# Mutating an antibody Fv against an XRE family regulator

The target is an XRE family transcriptional regulator from Chloroflexota.

Target sequence (possibly a single domain): MNSHLRILIAQKELRERRRLSVRVIAEESGASRSAIERLMNNTIREVPLDDLARLCVWLDCQPGDILRLEPLPEEPAR

Starting Fv: VH: QITLKESGPTLVKPTQTLTLTCTFSGFSASDLNLKVSWIRQPPGKALEWLASIWGLDIKFNNPSLKSRLTVTKDTSKNQVVLTMTNMDPVDTATYYCARRMYNPRTKELRFIWGQGTLVTVSS VL: DIQMTQSPSSLSTSVGDRVTITCRASQDISAQLAWYQQKPGKAPKLLIYAADNLESGVASRFSGSGSGTDFTFTISSLQPEDVATYFCQQYNPLSWTFGQGTKLEIK

Structure prediction before any mutation:
Amino acid sequence: MNSHLRILIAQKELRERRRLSVRVIAEESGASRSAIERLMNNTIREVPLDDLARLCVWLDCQPGDILRLEPLPEEPAR
Amino acid sequence: QITLKESGPTLVKPTQTLTLTCTFSGFSASDLNLKVSWIRQPPGKALEWLASIWGLDIKFNNPSLKSRLTVTKDTSKNQVVLTMTNMDPVDTATYYCARRMYNPRTKELRFIWGQGTLVTVSS
Amino acid sequence: DIQMTQSPSSLSTSVGDRVTITCRASQDISAQLAWYQQKPGKAPKLLIYAADNLESGVASRFSGSGSGTDFTFTISSLQPEDVATYFCQQYNPLSWTFGQGTKLEIK
């Protein structure tokens, strides 16, 4: 199970032409900073369902858009 | 086809509580993607955002009106309800509900507005 | 709270003229800026979202530009049916603020 949150955030940054720090994501979505950081880094074994749901509402997506079986196309280089 | 329709009283006396209903067609008030806002426009003046309600009952209120506003949803009637207390003649306005929609496939953002309802506050 | 300052407040010009309206935000809103047309007794009609994206079904004479705090709305060649009030909306935070509007008239 992999988190694709970083990809969804990058897509949102592109269409809105702004940077989305963890602080901004937490403020706008209501999800915890800790959950956001772990989902961004794909380092999770569990996720609070309330945090996941808040991110889905904020992103206009479904949980299956964030949590996928397929690996990320490329691990973060920087 | 997605539509929103505002309904409620057209005349309210000062100090009374206003209750307005936004009724949806083409989508459900229980949708996780629900993002509905209430906006008003006094005659000849700028639009003023009042409140928003999102899926999971996430709510935002205009800080200048926060103590007067309550937004709820009634999923059985496919509606969002605005309650505004202690009405005053300066609150005379056309009240709108609007839905924010984003399609992740087409990357299209839409704001779909109801037709509006005029509420006059006068003795 | 983000304030939107729109100018001019009114504009009277001729059919075929280029029309330019500006909005300035009190803080950086990136590109989360929409432009609306409103005719008397009608709900606002979305013309442009994300500063420069034309809504489907809107005539190509309408355009927008800008990012950050300064935004411009343009009608390349004014048509008689474009008589209306135009206003901007910021939606970058989870709240909305609107410009005061520009009443556009034909001489």

All structures and outcomes here are computed rather than measured, by predicting each complex and evaluating its interface.

## CDR-H2 and CDR-L1

The first mutant, H:G55F with L:A31R, ranks worse than the start, which remains the incumbent. (H: and L: mark the Fv's heavy and light chains, each numbered sequentially; target residues have no prefix.) Originally H:G55 grazes V57 and L:A31 rests against R17. The mutant cannot be placed reliably on the target. Phenylalanine may be too bulky, or the new arginine may repel R17, but the pair does not separate these possibilities.

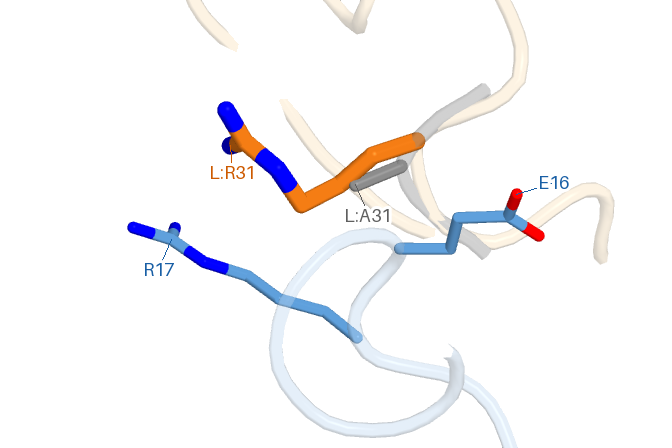
L:A31R beside E16 and R17, with the old side chain gray, the new one orange and target residues blue. Only one of the repeated predictions is pictured each time, with dashes for its possible hydrogen bonds; the text follows the consensus of the predictions, so the two can differ.

H:I58R scores above the start and becomes the incumbent. Isoleucine only brushes S29 and R54, whereas arginine lies against S29 and G30 and hydrogen bonds to the E27 backbone. H:R100 also gains a salt bridge to D60. A long donor that reaches the backbone apparently outweighs the cost of putting positive charge near R54.

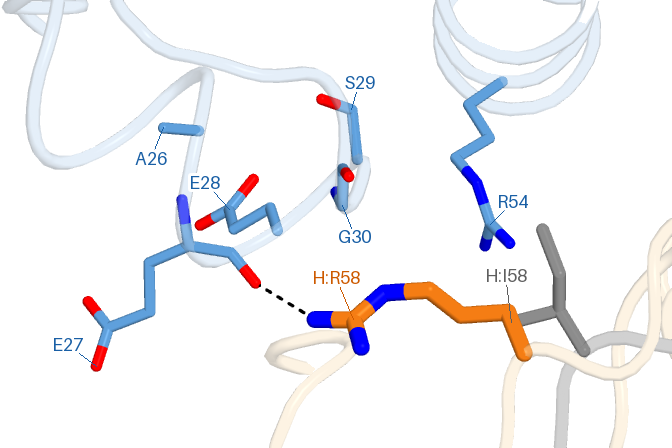
H:I58R with target residues A26 to G30 and R54.

Adding H:L56Y ranks better again, and the tyrosine is kept. It retains leucine's packing against A53 and R54 and extends to D50, where it also forms a hydrogen bond. Nearby, H:R58 gains a bond to the S29 backbone and loses its close approach to R54. A ring with a polar tip seems well suited to this partly charged helix surface.

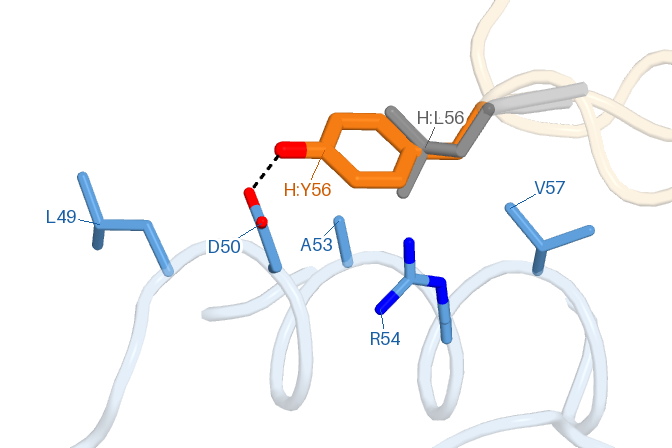
H:L56Y beside D50, A53, R54 and V57.

H:Y56V ranks level with the incumbent, so tyrosine stays. Valine makes no lasting target contact, and the bond from H:R58 to S29 goes too. However, H:D57 picks up a salt bridge to R54, which may compensate.

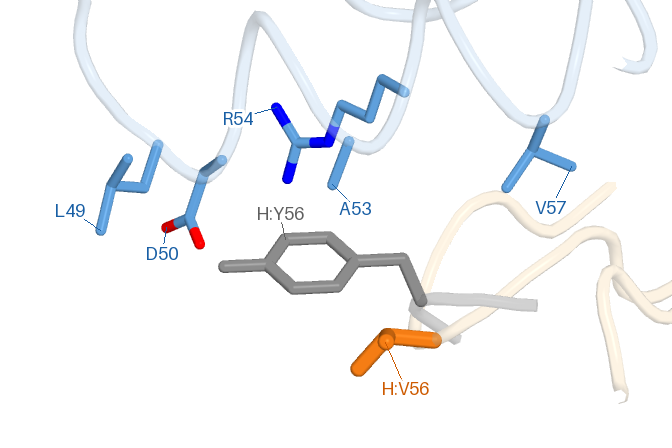
H:Y56V with D50, A53, R54 and V57.

## Around D60 and the R15 to R18 stretch

Together, H:N33G and L:Q32I make no real difference to the ranking and are not kept. Glycine gives up the contact of H:N33 with D60, while isoleucine sits more snugly on E16 and R18 than glutamine does. L:N92 gains a hydrogen bond to E28, but those from H:Y56 to D50 and H:R58 to S29 disappear. The gains and losses may simply cancel.

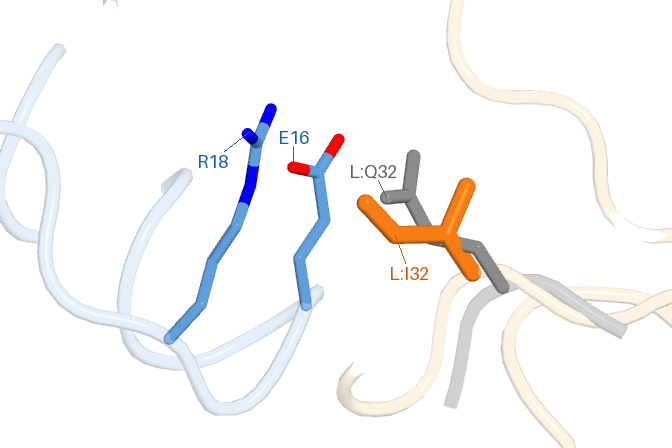
L:Q32I beside E16 and R18.

With H:Y102R the result is a tie, leaving the incumbent in place. Tyrosine lies against R15 and D60 and hydrogen bonds to R15. Arginine forms a salt bridge with D60 but also brings its charge close to R15. Between oppositely charged neighbours, attraction to one is probably offset by repulsion from the other.

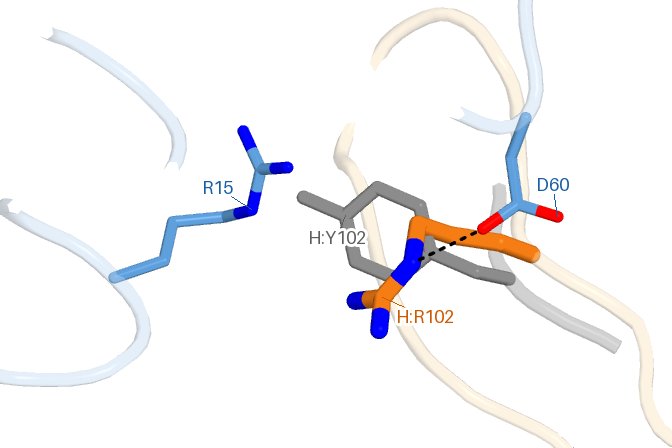
H:Y102R with R15 and D60.

## The helix carrying D50 and V57

The mutant combining H:Y56D and L:L94I scores below the incumbent. Aspartate touches R54 and V57 but loses tyrosine's contacts with D50 and A53. On the light chain, leucine's packing against E27 and E28 shrinks to a glancing contact with E28. Either loss could be responsible, and a contact gained between H:L32 and V57 does not make up the difference.

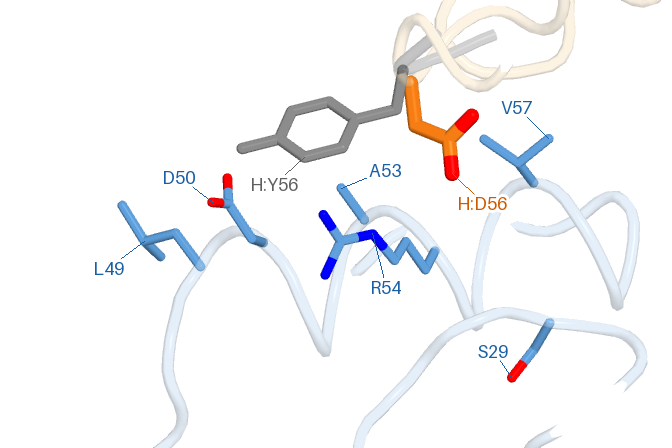
H:Y56D among S29, D50, A53, R54 and V57.

H:K35A ranks far worse. Lysine packs against V57, donates a hydrogen bond to its backbone and forms a salt bridge with D60. Alanine has neither the reach nor the charge for this, and the prediction no longer settles on a binding mode. As this is a single mutation, it points to H:K35 as an anchor.

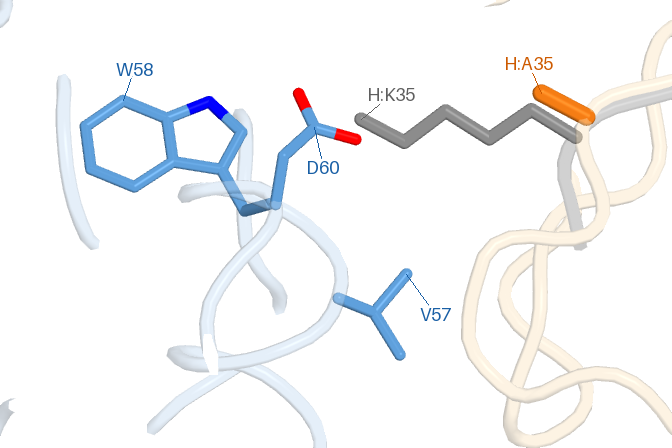
H:K35A beside V57, W58 and D60.

H:Y56F, which removes only a hydroxyl, ranks worse than the incumbent. The hydrogen bond to D50 goes, along with packing against D50 and R54, leaving just A53. The hydroxyl may help seat the ring. It cannot be a strict requirement, though, since valine ties without it, perhaps helped by the H:D57 salt bridge that this mutant does not gain.

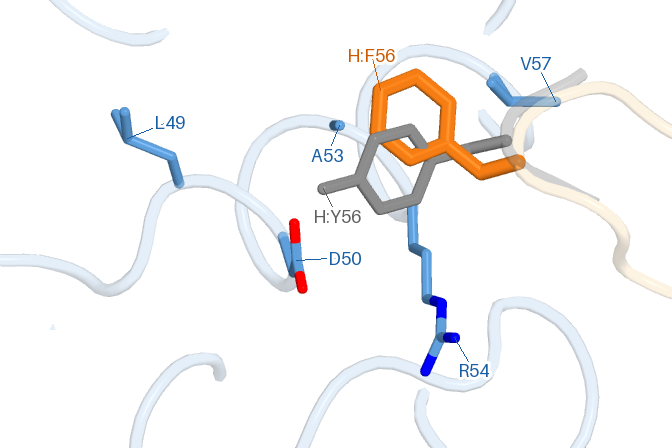
H:Y56F with D50, A53, R54 and V57.

## CDR-H3, CDR-L1 and the tip of CDR-H2

Pairing H:Y102D with L:S30R scores far below the incumbent. The original residues contact R15 and D60 (H:Y102) and R18 (L:S30), while the mutant yields no dependable complex. Each mutation could create a like-charge clash, aspartate with D60 and arginine with R18, but neither is tested alone.

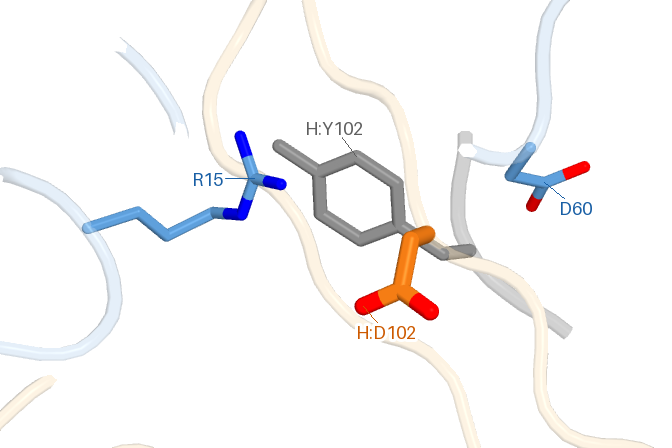
H:Y102D beside R15 and D60.

On its own, H:G55E ranks far worse. Glycine makes only a faint contact with V57, yet with glutamate the Fv's placement becomes uncertain. The earlier mutant containing H:G55F behaves similarly, which suggests that this position has little room or needs a backbone conformation that glycine adopts most easily.

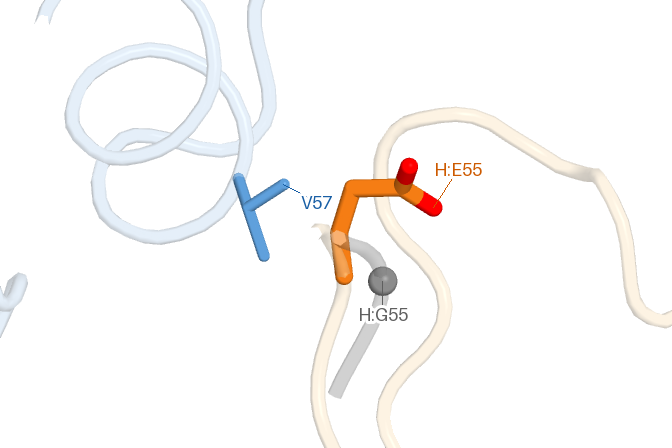
H:G55E near V57, with the mutant laid onto the incumbent's pose.

H:P104F plus L:S30G ranks better, and both mutations enter the incumbent. Where proline just reaches D60, phenylalanine spreads across L8, D60, C61 and D65. Glycine gives up serine's contact with R18 and only skims E16 and R17, while its neighbour L:A31 gains packing against E16.

There are apparent costs: H:R100 comes close to K12 and H:K107 to R15, and the hydrogen bonds from H:R58 to S29 and from the L:A50 backbone to R17 are lost. Covering the nonpolar L8 and C61 is a plausible source of the net gain, although the glycine's share is unknown.

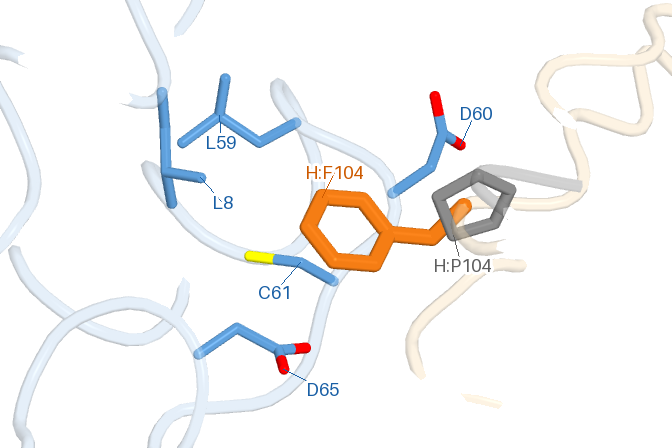
H:P104F among L8, L59, D60, C61 and D65.

## From L8 to R18 on the target

L:Q32L scores about the same as the new incumbent, which keeps glutamine. Leucine preserves the packing against E16 and R18 but cannot hydrogen bond to R18 through its side chain. Elsewhere, H:K107 gains contact with R15, and H:R100 no longer crowds K12. Filling this space may matter more than making the bond.

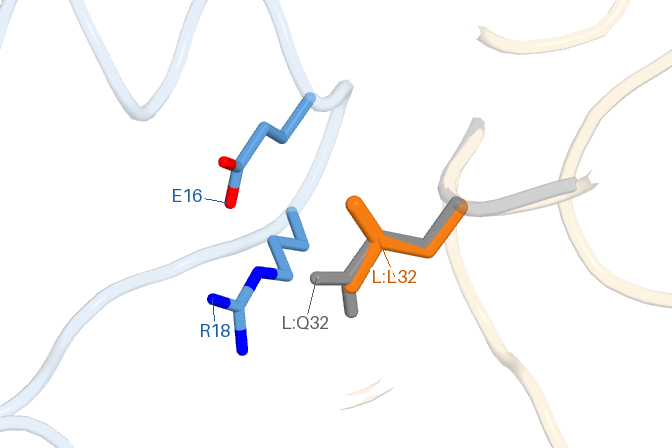
L:Q32L with E16 and R18.

The double mutant H:R100H with H:F104Y ranks worse. Histidine avoids the like charge of K12, but forfeits the D60 salt bridge and holds no stable target contact. Tyrosine still covers L8, C61 and D65, though no longer D60. Both mutations thus withdraw from D60, a likely cause that cannot be pinned on either one.

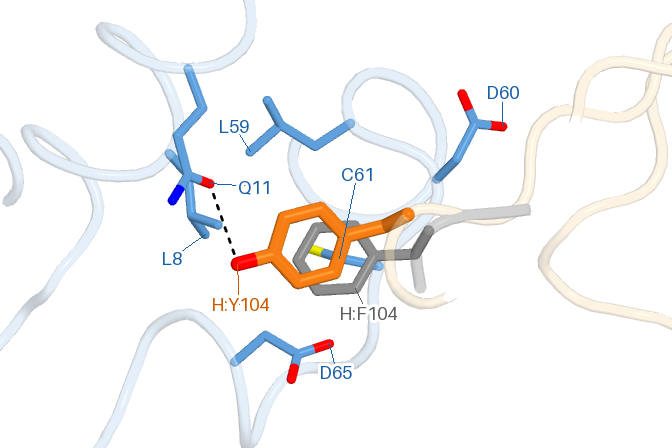
H:F104Y with L8, Q11, D60, C61 and D65.

L:A50Q leaves the ranking essentially unchanged and is not carried forward. Alanine's slight contact with R17 gives way to packing against R15 and a hydrogen bond to its backbone, and H:R58 regains contact with S29. The contacts do not explain why this brings no benefit.

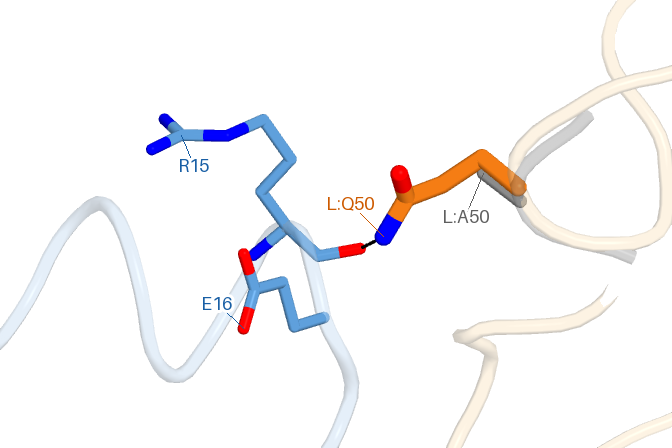
L:A50Q beside R15 and E16.

## Polar contacts at D50, R15 and R18

Combining H:Y56F and H:Y102F gives a tie, so both tyrosines stay. The hydrogen bonds to D50 and R15 vanish, but H:F102 still lies against R15 and D60, and H:F56 contacts A53 and V57. Added packing from H:R58 to S29 and H:K107 to R15 may compensate. Since H:Y56F alone ranks worse in an earlier background, the value of that hydroxyl seems to depend on context.

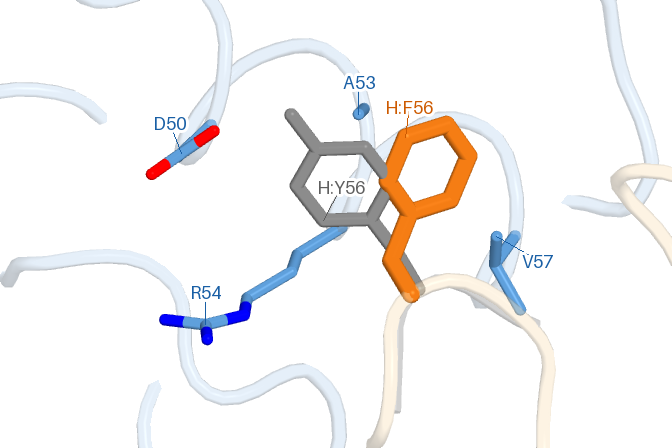
H:Y56F beside D50, A53, R54 and V57.

L:Q32D scores below the incumbent. Glutamine's packing against E16 and R18 and its hydrogen bond to R18 are replaced by a negative charge near E16. H:W54 also loses contact with V57, and H:Y102 its bond to R15. Given that leucine is tolerated here, the likely problems are aspartate's charge and lost packing.

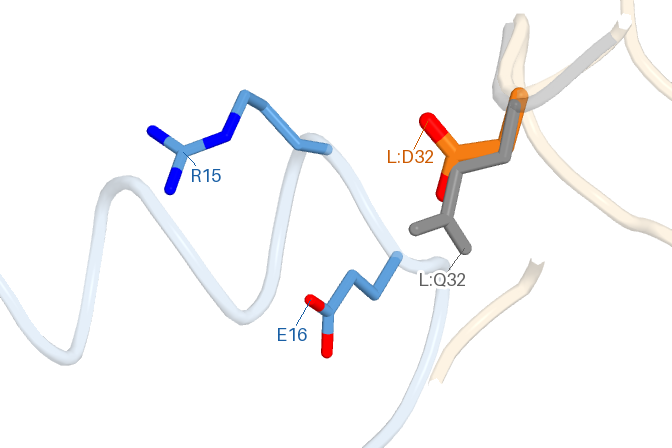
L:Q32D near R15 and E16, with the incumbent laid onto the mutant's pose.

## The whole interface

The best design carries H:L56Y, H:I58R, H:P104F and L:S30G. It ranks far better than the start, and its interface is predicted with confidence.

Its sequence: VH: QITLKESGPTLVKPTQTLTLTCTFSGFSASDLNLKVSWIRQPPGKALEWLASIWGYDRKFNNPSLKSRLTVTKDTSKNQVVLTMTNMDPVDTATYYCARRMYNFRTKELRFIWGQGTLVTVSS VL: DIQMTQSPSSLSTSVGDRVTITCRASQDIGAQLAWYQQKPGKAPKLLIYAADNLESGVASRFSGSGSGTDFTFTISSLQPEDVATYFCQQYNPLSWTFGQGTKLEIK

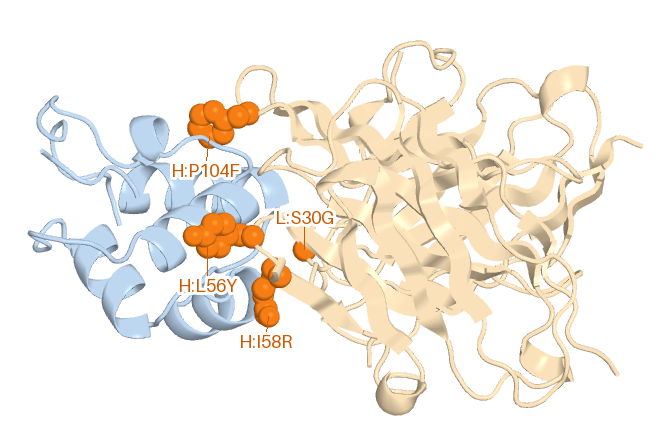
The final complex, with the target pale blue, the Fv pale orange and side chains that differ from the start as orange spheres.

The predictions favor a binder organized around V57 and D60. Lysine at H:35 engages both, supported by H:R100 pairing with D60 and H:W54 lying against V57 and W58. An aromatic ring at H:102 spans R15 and D60, and phenylalanine at H:104, introduced alongside glycine at L:30, extends the footprint to L8 and C61. In CDR-H2, arginine at H:58 reaches the backbone of E27 and E28, and tyrosine at H:56 reaches D50, though valine there ranks similarly.

On the light chain, the favored arrangement has an uncharged side chain such as glutamine or leucine at L:32 against E16 and R18. L:D52 pairs with R17, and L:N92 to L:L94 cover E27 and E28.

The predictions argue against trimming H:K35, replacing H:G55 or placing an acid at L:32. With less certainty, because the evidence comes from paired mutations, they also disfavor an acid at H:102 and arginine at L:30 or L:31, facing the target's own arginines.